# A nanobody against G patch domain-containing protein 11-like

A phenylalanine, sitting in a loop straight after four acidic residues, was the landmark of our site. It belonged to the target, G patch domain-containing protein 11-like from Rhagoletis pomonella. Nothing here was measured; every structure and outcome was predicted.

The target sequence, possibly a single domain: ADERFAIGALKRCQLTCETIDVENGIKEPELSWFWPERESNLSEEANEAPEDIAIADDISDEEEFTPIEKLEMLTSYLRTSYKFCFWCGVHYKDQEDMSTNCPGEARDDH

The starting nanobody, numbered sequentially: QVQLQESGGGLVQAGGSLRLSCAASGSNLRYSAMGWYRQAPGKEREFVAAIRAFHPEEYADSVKGRFTISRDNAKNTVYLQMNSLKPEDTAVYYCAVGRLSLDNVEYWGQGTQVTVSS

Structure prediction before any mutation:
């Protein structure tokens, strides 16, 4: 149940993160999953010879974060980089504004 | 398996400075939480400082303004710059690594002794 909520929230947070990153001149995500996965993004690799190329070669290098962990990392990124609280939906003016007016970092604080 | 090696401890006069290093090997710690704890004789191990991915650095109140934590991801190393040292800073300092926070430390170093004389 908590994982299902986290998966849905993560998708929304990824869209928010991409929007804010792009507005701030960021051209690629800090981690690939910080932004939403899209069909056009998946085909940005040259040559659309997907699964018949090297799929089995180096699939073990990906670090495995759970959806709950990913959501925690991404919401923290937005707070630190942009003073934006995903749970409030608010861009705070500065750290003092966020400390005073945001209930806390976690969803449960809201 | 992660191995942590602390260095930089020693004897220093009150008011002096030391820089501790903790080099990690055996795993990619790029997004891990890393930090420092210390334990004086007869006392419980206490938090000193932490660095977490996408968070501001954190410090115990007793060291704020005097200690600075930093990391070098290329060297897989975390540092603790200790300025304005006091005799009460005397302790064994331990490097700690956790997954996203230090609430549950996964790996501890062996410790390095810091002794501050008056």

At the start, the binder's Phe54, in CDR2, nestled among target Glu30, Phe34, Met73, Ser76 and Tyr77. The binder also engaged through Tyr31 in CDR1, His55 in CDR2, and Arg99 and Leu100 in CDR3. Each round modified the best design so far, the incumbent.

## Round 1: Phe54 to Val, Arg99 to Glu

Predicted affinity with valine in place of Phe54 and glutamate in place of Arg99 stood far below the incumbent's. No reliable pose emerged. Valine probably underfilled the ring's pocket, while glutamate put negative charge where arginine had paired with target Glu69.

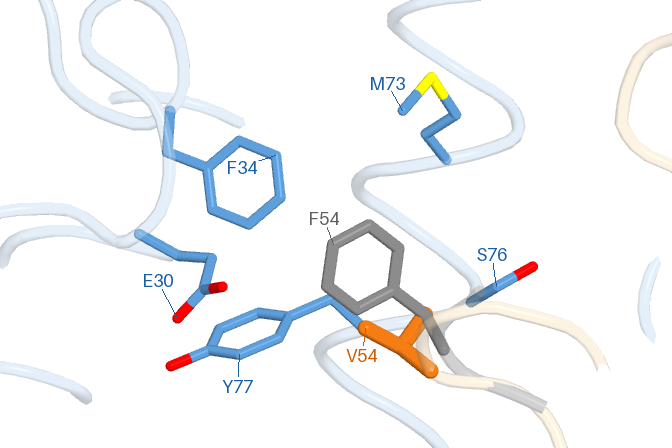
Binder Phe54 (gray) and its replacement valine (orange), overlaid on the earlier pose beside target Phe34, Met73 and Tyr77 (blue). Throughout, dashed lines are the polar contacts of just the one model drawn; the text goes by what most predictions agree on, which may be fewer bonds.

## Round 2: Tyr31 to Ile, His55 to Ser

Isoleucine in place of Tyr31 and serine in place of His55 rendered the nanobody a far less potent binder in the prediction. Its placement became uncertain. The smaller side chains may have sacrificed tyrosine's packing against target Leu31 and Met73, and histidine's hydrogen bond to target Ser76.

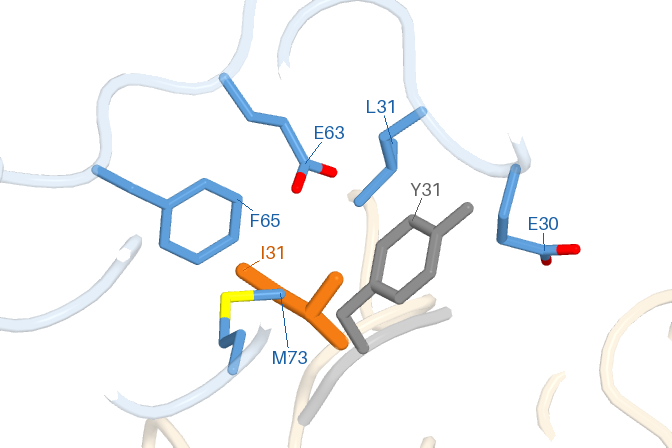
Isoleucine in place of Tyr31, overlaid near target Leu31 and Met73.

## Round 3: Arg52 to Tyr, Phe54 to Val

Following two CDR2 replacements, tyrosine in place of Arg52 and valine in place of Phe54, computed binding was greatly reduced. No clear complex formed. Arginine had only grazed target Glu72, so losing the phenyl ring was the likelier cause.

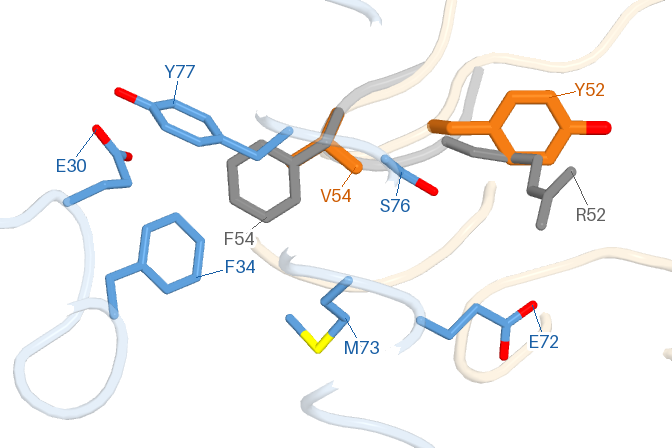
The new Tyr52 and Val54, overlaid near target Phe34, Glu72 and Tyr77.

## Round 4: Leu100 to Asn

Introduced into the incumbent, asparagine in place of Leu100 produced a predicted gain in binding, and was carried forward. It kept leucine's packing against target Glu69 and Met73 and added a hydrogen bond to Glu72, suggesting that an amide suited this acidic helix. The binder's Tyr31 and His55 also gained hydrogen bonds, to target Glu30 and Glu72 respectively.

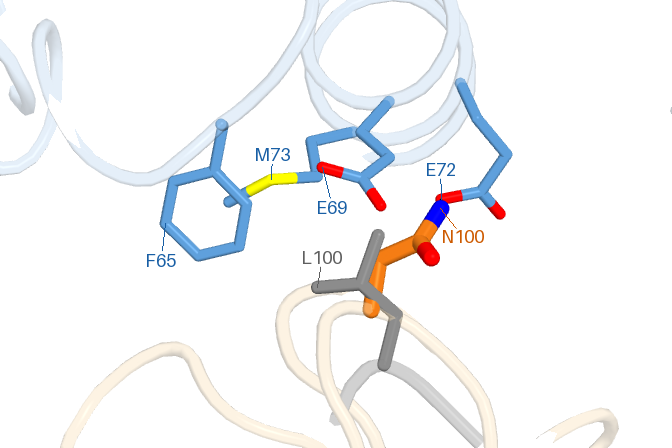
Asparagine in place of Leu100, beside target Glu69, Glu72 and Met73.

## Round 5: Phe54 to Ser, Asn100 to Gly

With serine in place of Phe54 and glycine in place of Asn100, the binder's modelled hold loosened drastically. The pose was unresolved, plausibly because both the aromatic ring and the amide that reached target Glu72 were gone.

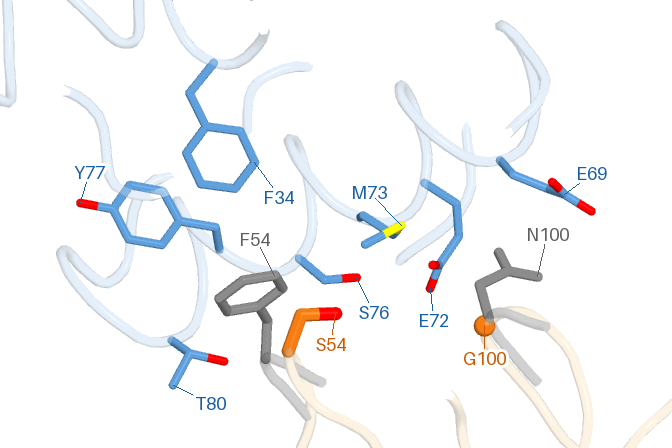
The new Ser54 and Gly100, overlaid near target Phe34, Glu72 and Met73.

## Round 6: Phe54 to Tyr, Asn100 to Ile

Expected affinity with tyrosine in place of Phe54 and isoleucine in place of Asn100 fell far below the incumbent's. Tyrosine hydrogen-bonded to target Glu30 but lost the packing against Leu31 and Met73, perhaps displaced by its hydroxyl. Isoleucine touched target Glu72 but could not hydrogen-bond to it, and the binder's other two bonds from round 4 also vanished.

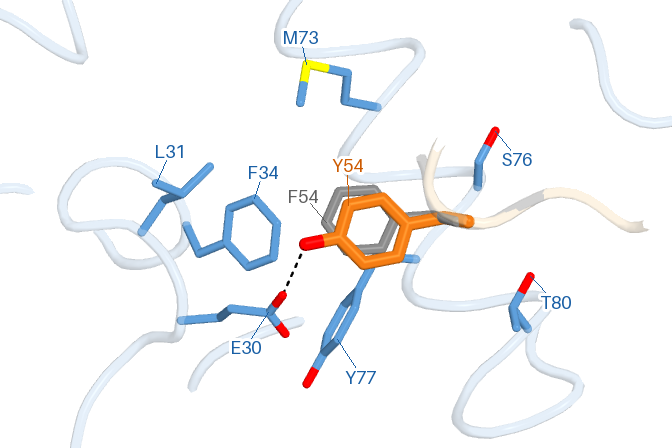
Tyrosine in place of Phe54, among target Glu30, Leu31 and Met73.

## Round 7: Phe54 to Tyr, His55 to Tyr

Tyrosine in place of both Phe54 and His55 made the binder far less potent at binding, as modelled. No trustworthy pose remained. Two enlarged neighbours may have crowded the helix where histidine had bonded to target Glu72 and Ser76.

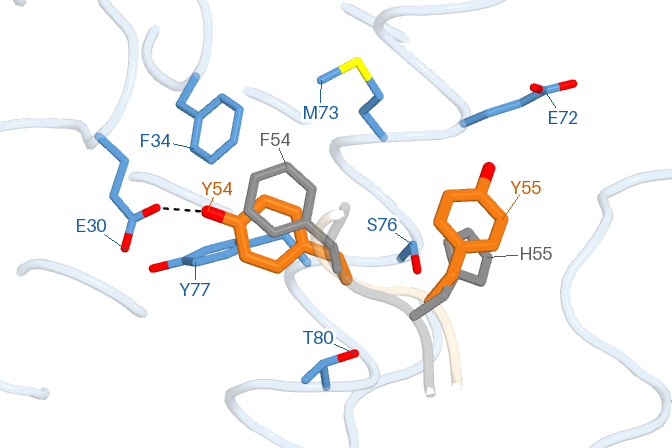
The new Tyr54 and Tyr55, near target Phe34, Glu72 and Ser76.

## Round 8: Tyr31 to Gly, Arg52 to Lys

After glycine went in place of Tyr31 and lysine in place of Arg52, predicted binding was sharply reduced. The binder found no definite position. Glycine removed a side chain contacting target Glu30, Leu31, Asp61 and Phe65, and lysine may not have reproduced arginine's salt bridge to target Glu72.

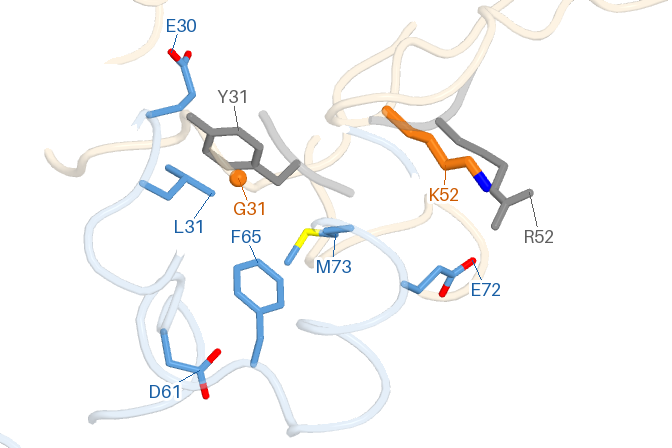
The new Gly31 and Lys52, near target Leu31, Phe65 and Glu72.

## Round 9: Ser27 to Lys, Glu106 to Arg

Brought into the incumbent, lysine in place of Ser27 in CDR1 and arginine in place of Glu106 in CDR3 yielded a computed gain in binding. Both were kept. Neither old residue had made steady contact, whereas both new ones formed salt bridges with target Glu63, and the binder's Asn28 gained a backbone hydrogen bond with target Asp61. Positive charge apparently complemented the acidic loop.

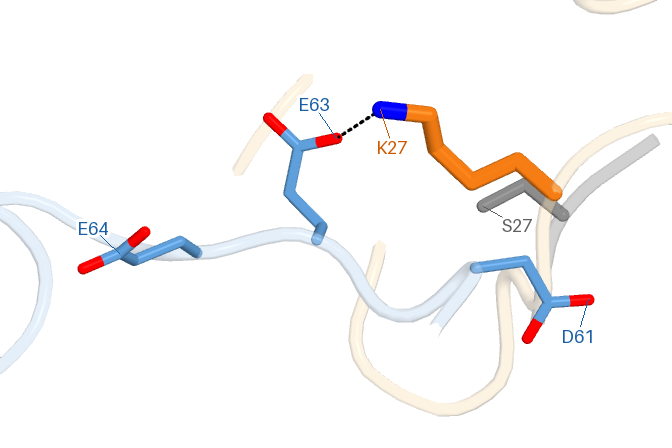
Lysine in place of Ser27, beside target Asp61, Glu63 and Glu64.

## Round 10: Arg99 to Ile, Asn100 to Arg

With isoleucine in place of Arg99 and arginine in place of Asn100, the predicted grip slackened severely. No dependable pose survived. Arg99 had bridged target Glu63 and Glu69, and an arginine one position along seemingly could not compensate.

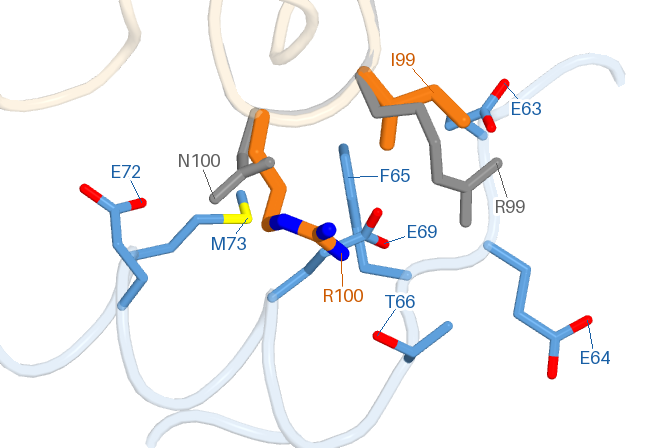
The new Ile99 and Arg100, overlaid near target Glu63, Glu69 and Glu72.

## Round 11: Phe54 to Ile

Computed affinity with isoleucine in place of Phe54 stood far beneath the incumbent's. This replacement alone left the pose uncertain, suggesting that the pocket by target Phe34 and Tyr77 needed a flat ring as well as hydrophobicity.

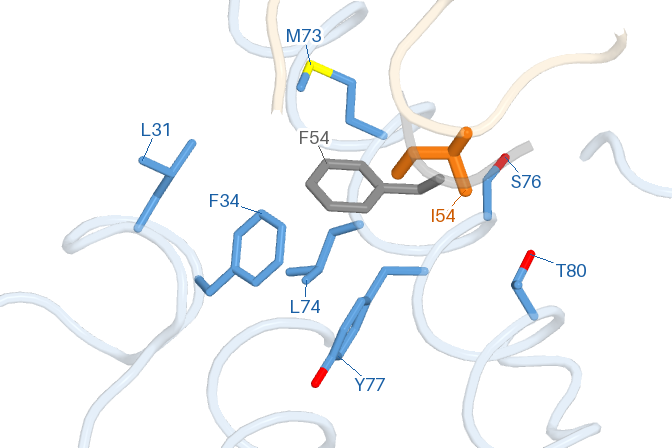
Isoleucine in place of Phe54, among target Phe34, Met73 and Tyr77.

## Round 12: Arg99 to Tyr

Tyrosine in place of Arg99 rendered predicted binding far weaker. The complex was ill-defined. A neutral ring presumably could not stand in for arginine's two salt bridges and its hydrogen bond to the backbone of target Glu64.

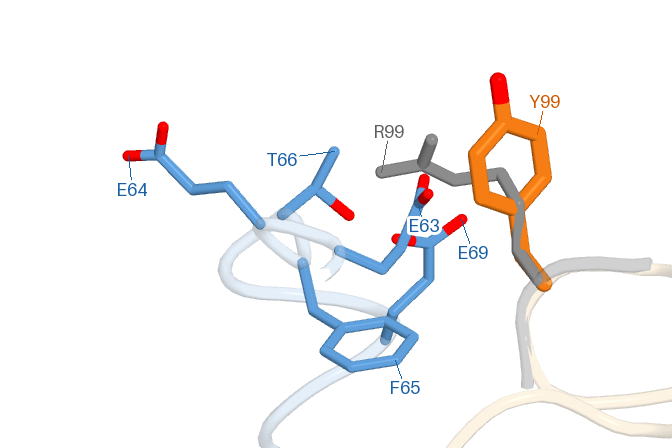
Tyrosine in place of Arg99, overlaid near target Glu63, Glu64 and Glu69.

## Round 13: Ser32 to Asn

Following the introduction of asparagine in place of Ser32, in CDR1, modelled binding was essentially unaltered, and the incumbent stayed. Asparagine rested against target Glu63, which serine had merely brushed, but the binder's Asn28 lost its packing against target Glu62, possibly cancelling any benefit.

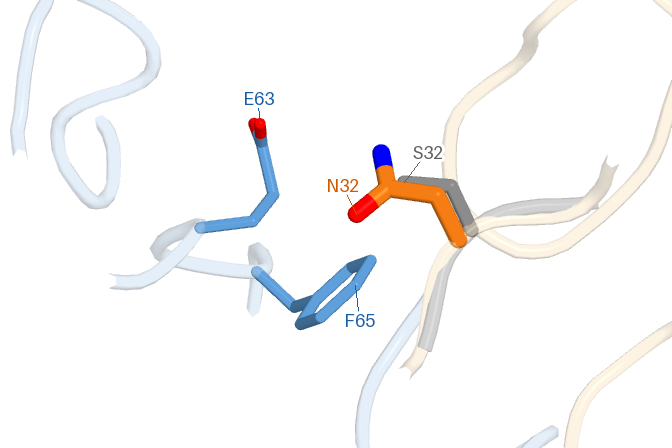
Asparagine in place of Ser32, beside target Glu63 and Phe65.

## Round 14: Arg30 to Val, Phe54 to Leu

Introduced together, valine in place of Arg30 and leucine in place of Phe54 produced a large predicted loss in binding. No credible pose appeared. The CDR1 arginine had only skimmed target Glu30, so suspicion again fell on the missing ring.

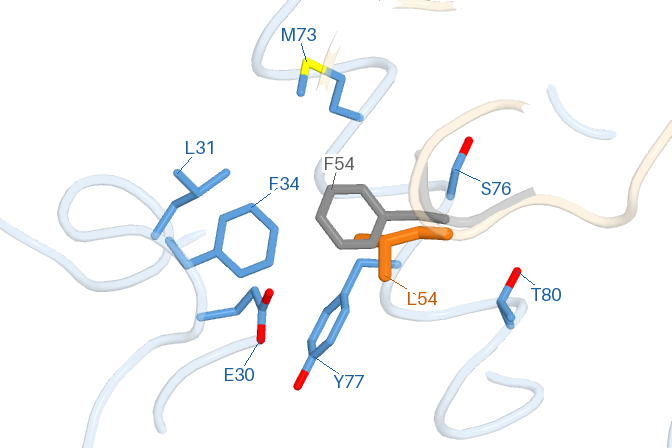
Leucine in place of Phe54, overlaid near target Phe34, Met73 and Tyr77.

## Round 15: Tyr31 to Leu, Ser32 to Asn

With leucine in place of Tyr31 and asparagine in place of Ser32, the computed hold tightened, giving a new incumbent. Leucine gave up tyrosine's hydrogen bond to target Glu30 but still lay against target Leu31 and Phe65, while asparagine now hydrogen-bonded to target Glu63. Since asparagine alone had changed little, the smaller leucine may have let CDR1 settle differently.

Elsewhere, binder Arg30 gained a salt bridge to target Glu62, binder Arg52 lost its bridge to target Glu72, and the backbone bond of binder Phe54 moved from target Thr80 to Ser76.

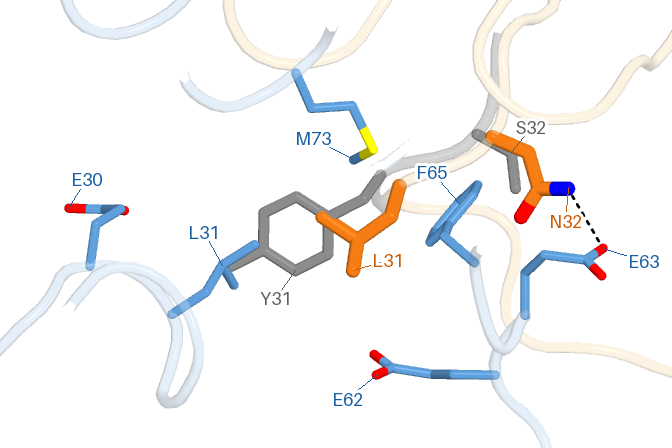
The binder's new Leu31 and Asn32, beside target Leu31, Glu63 and Phe65.

## Round 16: Asn28 to Tyr

Predicted affinity with tyrosine in place of Asn28 stood below the incumbent's. Asparagine had fitted against target Asp61 and Glu62, with a backbone bond to the former. Tyrosine made no lasting contact, perhaps being too bulky for that close approach.

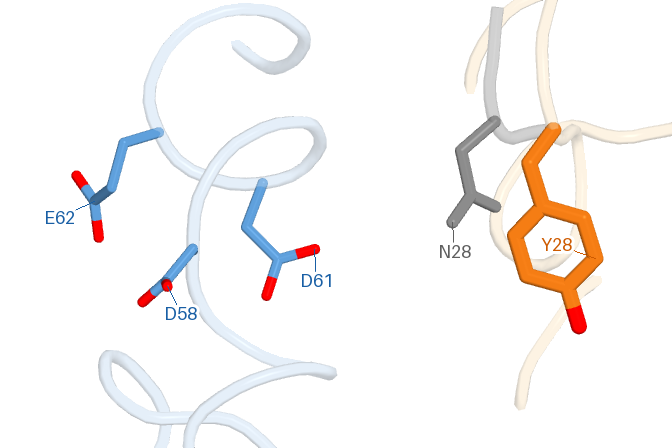
Tyrosine in place of Asn28, near target Asp58, Asp61 and Glu62.

## Round 17: Arg30 to Lys, Arg99 to Met

Lysine in place of Arg30 and methionine in place of Arg99 left the nanobody a less potent binder in the prediction. Lysine did not keep the bridge to target Glu62. Methionine leaned on target Phe65 and Glu69 but lacked arginine's charge, so lost salt bridges offered a likely explanation.

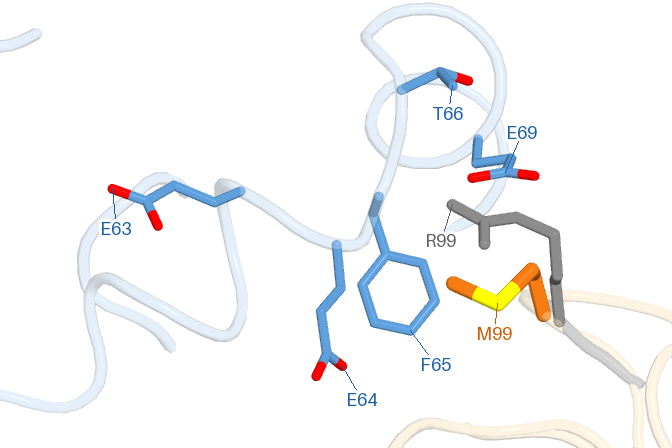
Methionine in place of Arg99, near target Glu63, Phe65 and Glu69.

## What this target wanted

The best design came from round 15 and was predicted to bind far better than the start. It carried Lys27, Leu31, Asn32, Asn100 and Arg106.

Its sequence: QVQLQESGGGLVQAGGSLRLSCAASGKNLRLNAMGWYRQAPGKEREFVAAIRAFHPEEYADSVKGRFTISRDNAKNTVYLQMNSLKPEDTAVYYCAVGRNSLDNVRYWGQGTQVTVSS

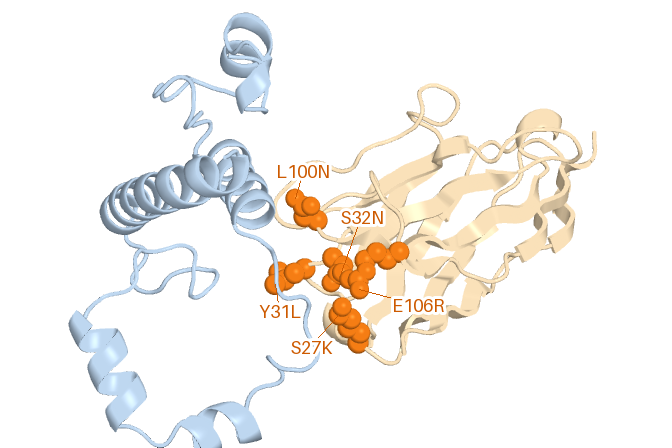
The final complex, with the target pale blue, the binder pale orange and the replaced side chains as orange spheres.

The predictions favored two anchors on the binder: phenylalanine at 54, against target Leu31, Phe34 and Tyr77, and arginine at 99, spanning target Glu63 and Glu69. Facing the acidic loop, they favored positive side chains at binder positions 27, 30 and 106, a compact asparagine at 28, and leucine at 31 paired with asparagine at 32. At 100, they preferred an amide able to reach target Glu72.

The things to avoid were bulk at binder position 28, loss of positive charge at 99, and replacing Phe54. Every variant lacking that phenylalanine, even those with tyrosine, was predicted to bind far worse.